Mutations in a minibinder designed against a DUF5071 domain-containing protein

The target is a DUF5071 domain-containing protein from Pseudomonadota.

Target sequence: MISDLRQLIPSDKHDVRSAEALATLGYPTIEPVLPQLLEWVQDGNWPVAQALSPLLASVGADLAPHARTVLNGADDTWKYFLIQAVVTKSPALALVLMPELKRLASHATPGETAEGIDKMADELIMSMVGRSNS

Starting binder sequence: SENEETLEDVLEKLPEFLDALKGEGLDPKIVYHSARRHIRKIEEALARGDGENREILREVLDKERDVVREFRERYLQ

Co-folded model of the target and the binder:
Amino acid sequence: MISDLRQLIPSDKHDVRSAEALATLGYPTIEPVLPQLLEWVQDGNWPVAQALSPLLASVGADLAPHARTVLNGADDTWKYFLIQAVVTKSPALALVLMPELKRLASHATPGETAEGIDKMADELIMSMVGRSNS
Amino acid sequence: SENEETLEDVLEKLPEFLDALKGEGLDPKIVYHSARRHIRKIEEALARGDGENREILREVLDKERDVVREFRERYLQ
């Protein structure tokens, strides 16, 4: 199974067919390759990133350990695309990542601020607080 | 360099970025942040001293920096 799943990890930024095959299998079947799929979200302009984002959002809160690794890492554009394409579309994931979102909103590094991640995180937090208070 | 994908992305991205600035392509913010990623990767490759494609990388870097600056002035003020 893992070797079969590894064959479906996209081979390049245009390999949307593999991404669609993984989407058909769905979560939890794709669990062993989630870290590799998150690497394909590093650039939101890639066709595979666009194809994989809904699948990754559908994982929900279980994506949090992998997403947290990205958000605590050093690749700020990867953080931007992960939040923009996946976290904003997964309320359960966003709730679990609230500590990370609060850090980004209030204590962003210069690189994170340069990518506008602090504003994006703040907007997401505000949307979740408004939803909770409704 | 090690990231042939990045060089290819940068060469393809200039027309898309210009189209996005005119409102004809993908979300301009996606293209903007993608371009910033590519600038960083090119800067890292040049800093490593890789000889491969150095002149092309410098030319693309200069053009992409100009395009990103124009985007910031037009869309992120």

All structures and outcomes here are computational predictions, and none has been measured in the laboratory.

The first variant introduces E2V, K13E and A35G into the starting binder. Neither E2 nor A35 has a steady target contact, and binder K13 only grazes target N45. The variant ranks better and becomes the template for further mutations. V2 packs against target E39, W40 and W46, while E13 forms a salt bridge with target K13, replacing those from binder D9 and E12. G35 makes no steady contact. Both the hydrophobic packing and the charge reversal are plausible contributors.

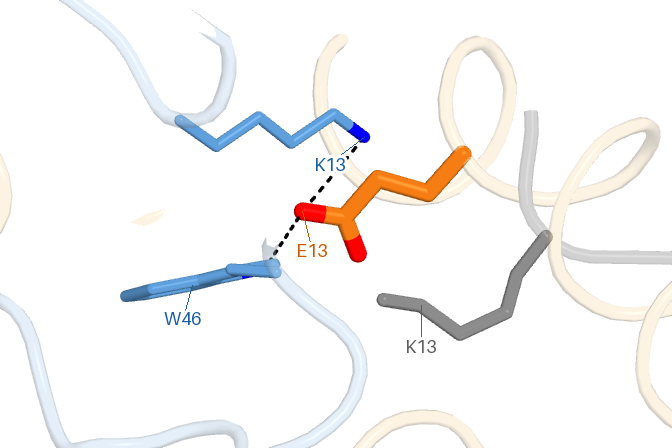
K13E near target K13 and W46, with the old binder laid onto the new pose, the old side chain in gray, the new one in orange and target residues in blue. Here and below, any dashes link polar atoms that lie close in one sampled model; the discussion ignores those that don't recur across predictions.

V2E and S34D alter the valine on the target's tryptophans and a serine in helix 2 that hydrogen-bonds to target D43. The predicted effect is strongly negative. No reliable pose emerges, so new contacts cannot be described. Removing the valine may hurt, and an aspartate at position 34 would be expected to repel target D43.

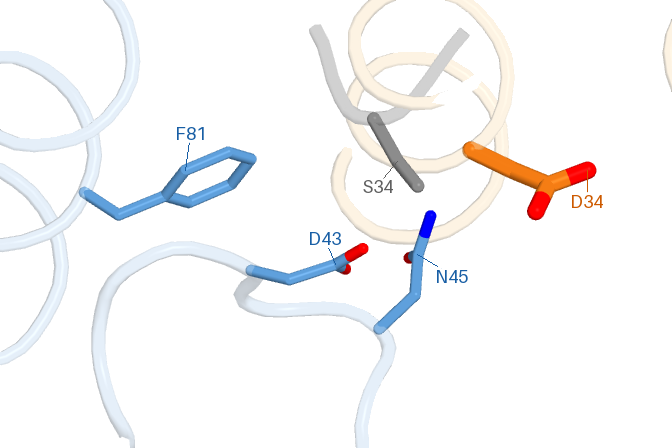
S34D with target D43, N45 and F81.

The next variant combines E13K, K29E and R37Y. In the template, E13 pairs with target K13, K29 brushes target Y80, and R37 lies against target D43, W46 and T77, forming a salt bridge with D43. This combination ranks far worse. Y37 retains the packing and E29 hydrogen-bonds to target Y80, but positions 13 and 37 both lose their salt bridges. Those losses probably outweigh the new contacts, including a restored bridge from binder D9 to target K13.

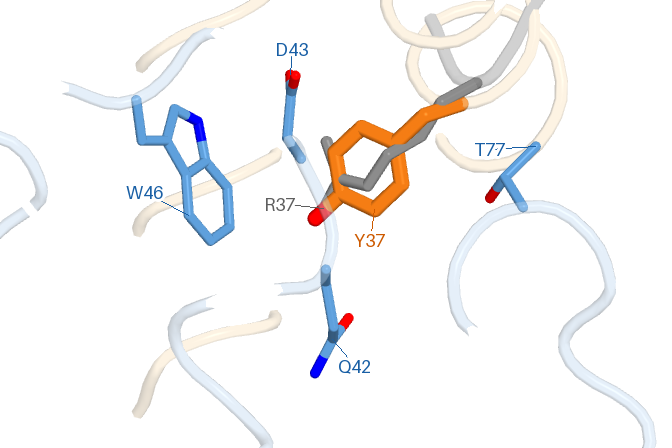
R37Y with target Q42, D43, W46 and T77.

V2Y, E13W and H33W place large aromatics at the valine, the glutamate paired with target K13, and a histidine that packs on target Y80, F81 and E115 and hydrogen-bonds to E115. The variant is predicted to bind much worse. Its placement on the target is uncertain, so crowding by the larger rings is only a possible explanation.

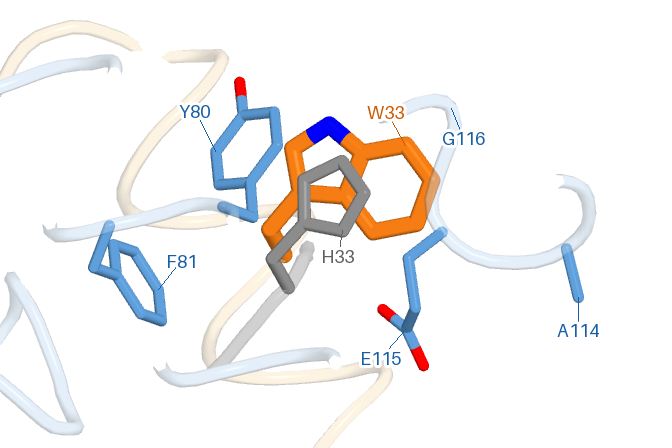
H33W with target Y80, F81, A114, E115 and G116.

E5L and K29S change residues that lightly touch target W46 and Y80, respectively, while R36A removes an arginine that packs on target A114 and E115 and forms a salt bridge with E115. The variant comes out far behind in the prediction. L5 finds no steady partner, S29 hydrogen-bonds to target Y80, and A36 hardly reaches the target. Loss of the arginine's charge and reach is the likeliest cause.

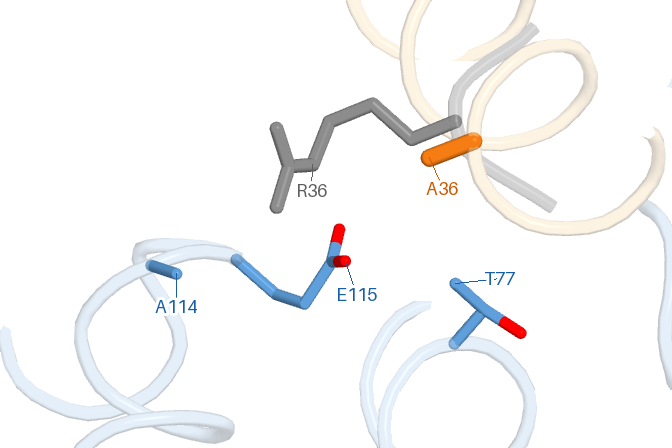
R36A with target T77, A114 and E115.

Of the residues changed by P15G, L26I and A45R, only L26, in a loop, has a steady contact, resting on target N45. The predicted effect is positive, and all three mutations enter the template. I26 only skims target N45 and Q50, G15 and R45 make no steady contact, and binder R37 gains a hydrogen bond to target Q42. The contacts do not clearly explain the gain, although replacing a proline within helix 1 could relieve backbone strain.

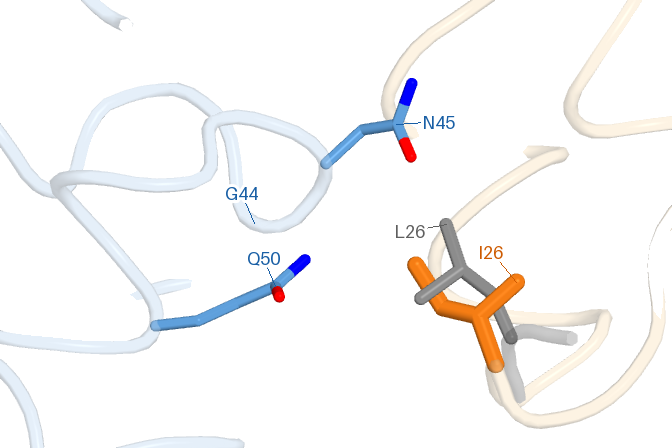
L26I with target G44, N45 and Q50.

I30V, S34A and R40L all fall in helix 2. I30 packs on target G44, F81 and Q84, S34 hydrogen-bonds to target D43, and R40 makes a salt bridge with target D75 and a hydrogen bond to T77. The variant ranks far below the template. The shorter V30 keeps only target G44, and A34 and L40 cannot reproduce the polar bonds. Any of these losses could contribute.

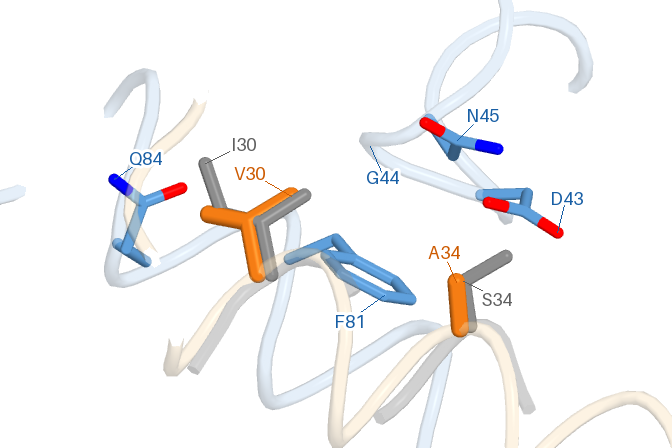
I30V and S34A with target D43, G44, N45, F81 and Q84.

In the variant carrying N3M, E13S and A20K, the replaced N3 and A20 have glancing contacts with target Q42 and N45, respectively, and E13 has its salt bridge with target K13. Binding is predicted to be much worse. The pose shifts, M3 and K20 have no steady partners, and S13 makes only slight contact. Binder E16 also loses its bonds to target K13 and H14, suggesting that helix 1 is less well anchored on that loop.

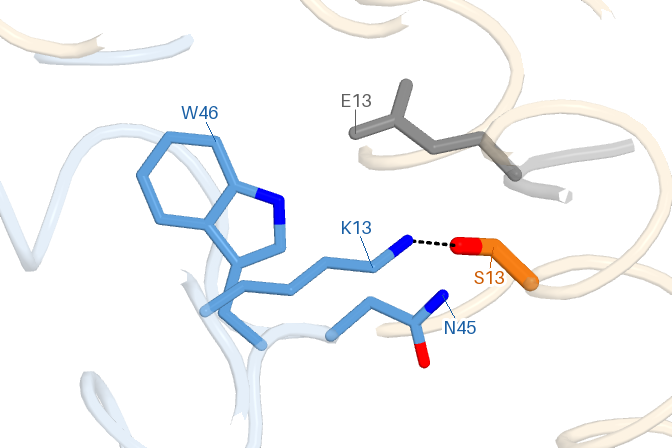
E13S with target K13, N45 and W46.

V2M, K29L and S34H revisit the valine on target E39, W40 and W46, the lysine at the edge of target Y80, and the serine bonded to target D43. Together they rank far worse. M2 keeps the tryptophans but loses target E39, L29 remains peripheral, and H34 preserves the hydrogen bond while packing on target D43 and N45. With so much retained, the contacts explain little, though the histidine may be too bulky here.

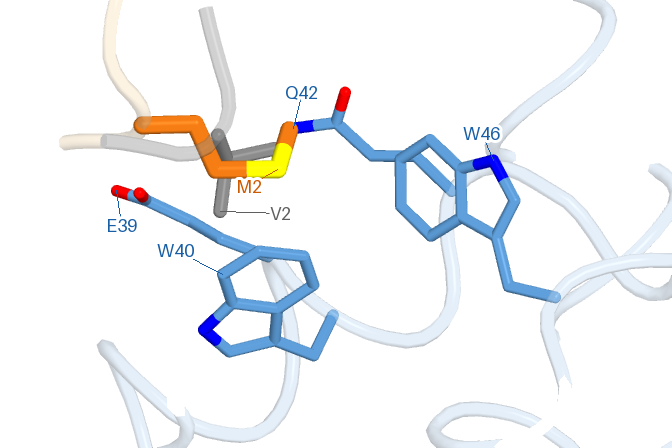
V2M with target E39, W40, Q42 and W46.

E12R reverses a charge at the fringe of target K13 and H14, and I30Q replaces the isoleucine on target G44, F81 and Q84. The pair falls well behind in the prediction, by a large margin. R12 has no steady contact. Q30 hydrogen-bonds to target N45 and the backbone of G44 but leaves F81 and Q84. Polar bonds may be a poor substitute for hydrophobic packing here, and the arginine may be repelled by target K13.

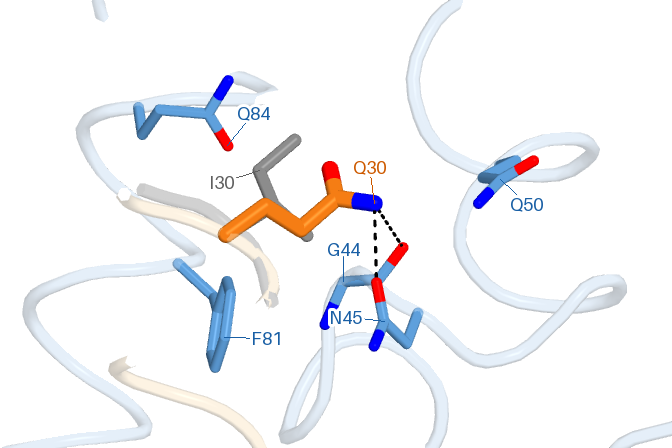
I30Q with target G44, N45, Q50, F81 and Q84.

E12W, E16Q and S34Y change the same peripheral glutamate, another that bonds to target K13 and H14, and the serine at target D43. The predicted effect is large and negative. In a shifted pose, W12 packs on target K13, H14 and P47, Q16 loses the glutamate's bonds, and Y34 lies on target G44, N45 and F81 without bonding to D43. Binder I30 loses target G44 and F81, suggesting that the tyrosine displaces it.

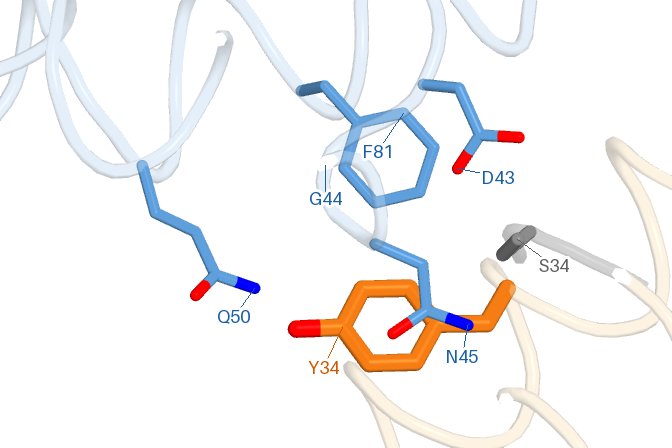
S34Y with target D43, G44, N45, Q50 and F81.

N3P and V31A replace an asparagine that grazes target Q42 and a valine with no steady target contact. The variant comes out ahead in the prediction and is the new template. P3 packs on target W40, while A31 stays off the interface. Binder E12 now pairs with target K13, and binder E16 moves from target K13 and H14 to N45. The proline may help by covering more of the tryptophan and stiffening the N-terminus, although its effect is not isolated.

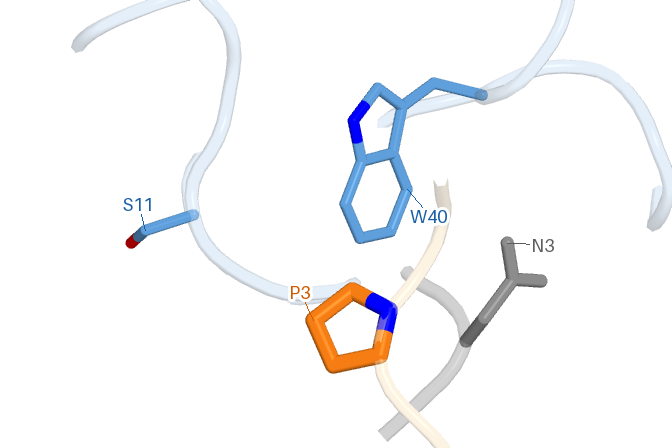
N3P with target S11 and W40, with the old binder laid onto the new pose.

E5W, I30T and H33F act on a glutamate that skims target W46, the isoleucine now on target G44, N45 and F81, and the histidine bonded to target E115. The variant is predicted to bind far worse. W5 makes no steady contact, T30 loses target F81, and F33 keeps the histidine's packing but not its hydrogen bond. Either of the last two changes could account for the drop.

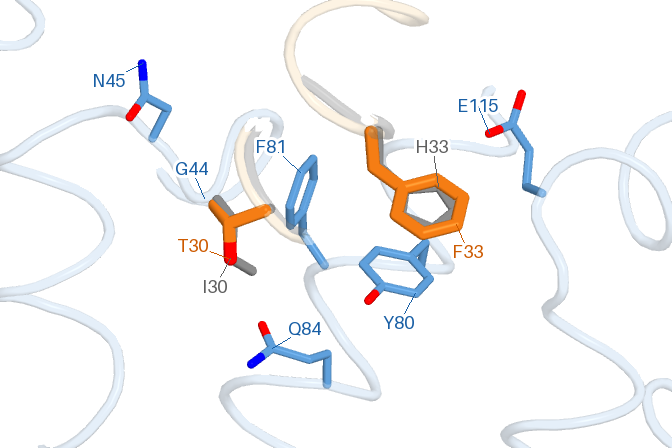
H33F and I30T with target G44, N45, Y80, F81, Q84 and E115.

E13V and E16P remove glutamates from helix 1. E13 pairs with target K13 but also sits near the like charge of target D43, and E16 hydrogen-bonds to target N45. This variant ranks much worse. V13 has no steady contact, P16 merely packs on target N45, and binder E12 loses its salt bridge too. Lost charge pairing and distortion of the helix by proline are both plausible causes.

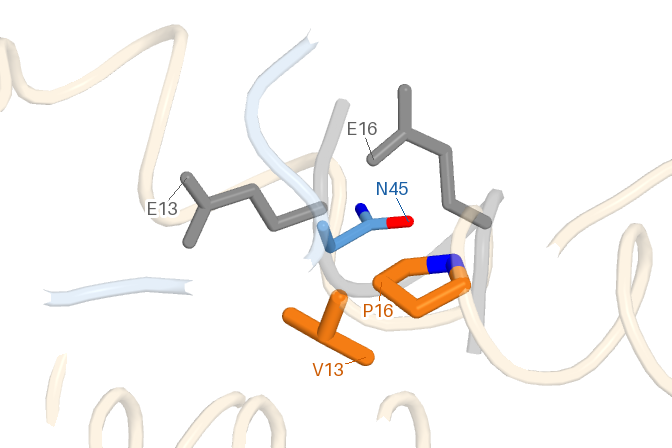
E13V and E16P with target N45, with the old binder laid onto the new pose.

E13R reverses the charge near target K13 and D43, and Y32L replaces a tyrosine in slight contact with target A114. The predicted effect is negative. R13 forms a salt bridge with target D43 instead of K13, and L32 has no steady contact. The alternative pairing may partly compensate, since the decline is milder than in the other variants that remove E13.

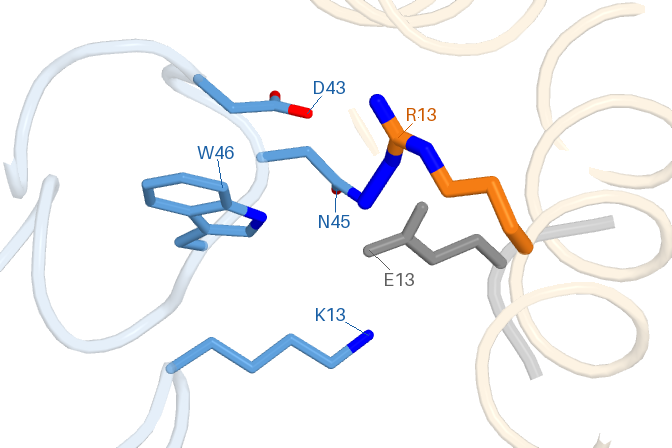
E13R with target K13, D43, N45 and W46.

F17R, I26A and K29V change a phenylalanine that brushes target N45, an isoleucine now packed against that residue, and the lysine beside target Y80. The variant ranks about the same, and the template is retained. R17 has no steady contact, A26 and V29 touch the target only lightly, and binder I30 loses target F81. These positions appear tolerant, and the F81 contact alone may not be decisive.

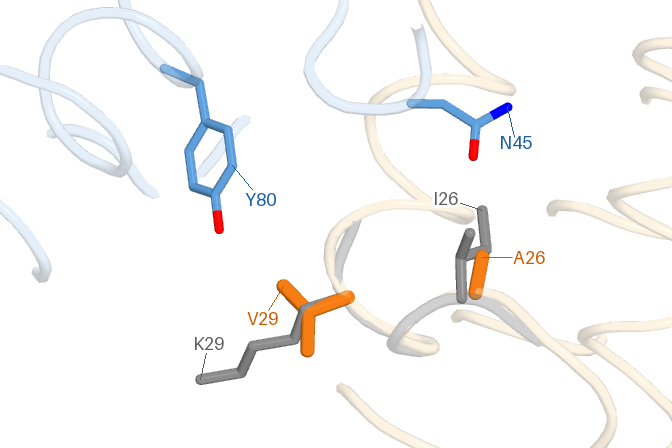
I26A and K29V with target N45 and Y80.

The best design carries E2V, N3P, K13E, P15G, L26I, V31A, A35G and A45R. It ranks far better than the starting binder, and its interface is predicted with confidence.

Final binder sequence: SVPEETLEDVLEELGEFLDALKGEGIDPKIAYHSGRRHIRKIEERLARGDGENREILREVLDKERDVVREFRERYLQ

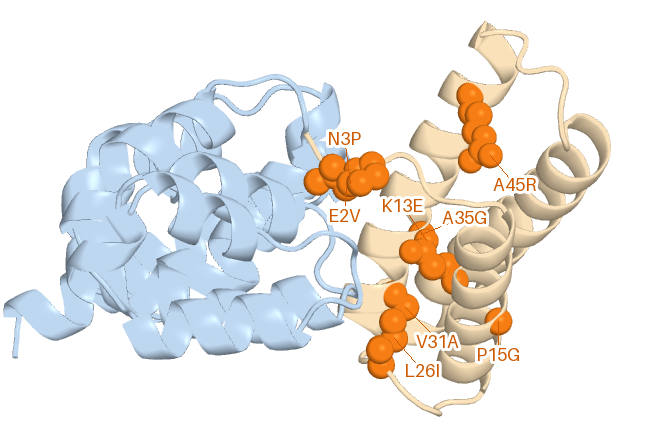
The final complex, with the target in pale blue, the binder in pale orange and side chains that differ from the start as orange spheres.

The predictions favor compact nonpolar residues at the binder's N-terminus, with V2 on target E39, W40 and W46 and P3 on W40. In helix 1 they favor glutamates, with E12 and E13 facing target K13 and E16 bonding to target N45. In helix 2 they favor hydrophobic I30 over target G44, N45 and F81, the polar ring of H33 against target Y80, F81 and E115, and small, hydrogen-bonding S34 at target D43. Arginines at binder positions 36, 37 and 40 suit the acidic target residues E115, D43 and D75, respectively. Binder positions 17, 26 and 29 appear more flexible in what they accept. Because the mutations come in groups, individual preferences remain inferences, but the predictions argue against removing these charges, shortening I30 or making it polar, replacing H33 with phenylalanine or tryptophan, and placing a bulky or acidic side chain at position 2 or 34.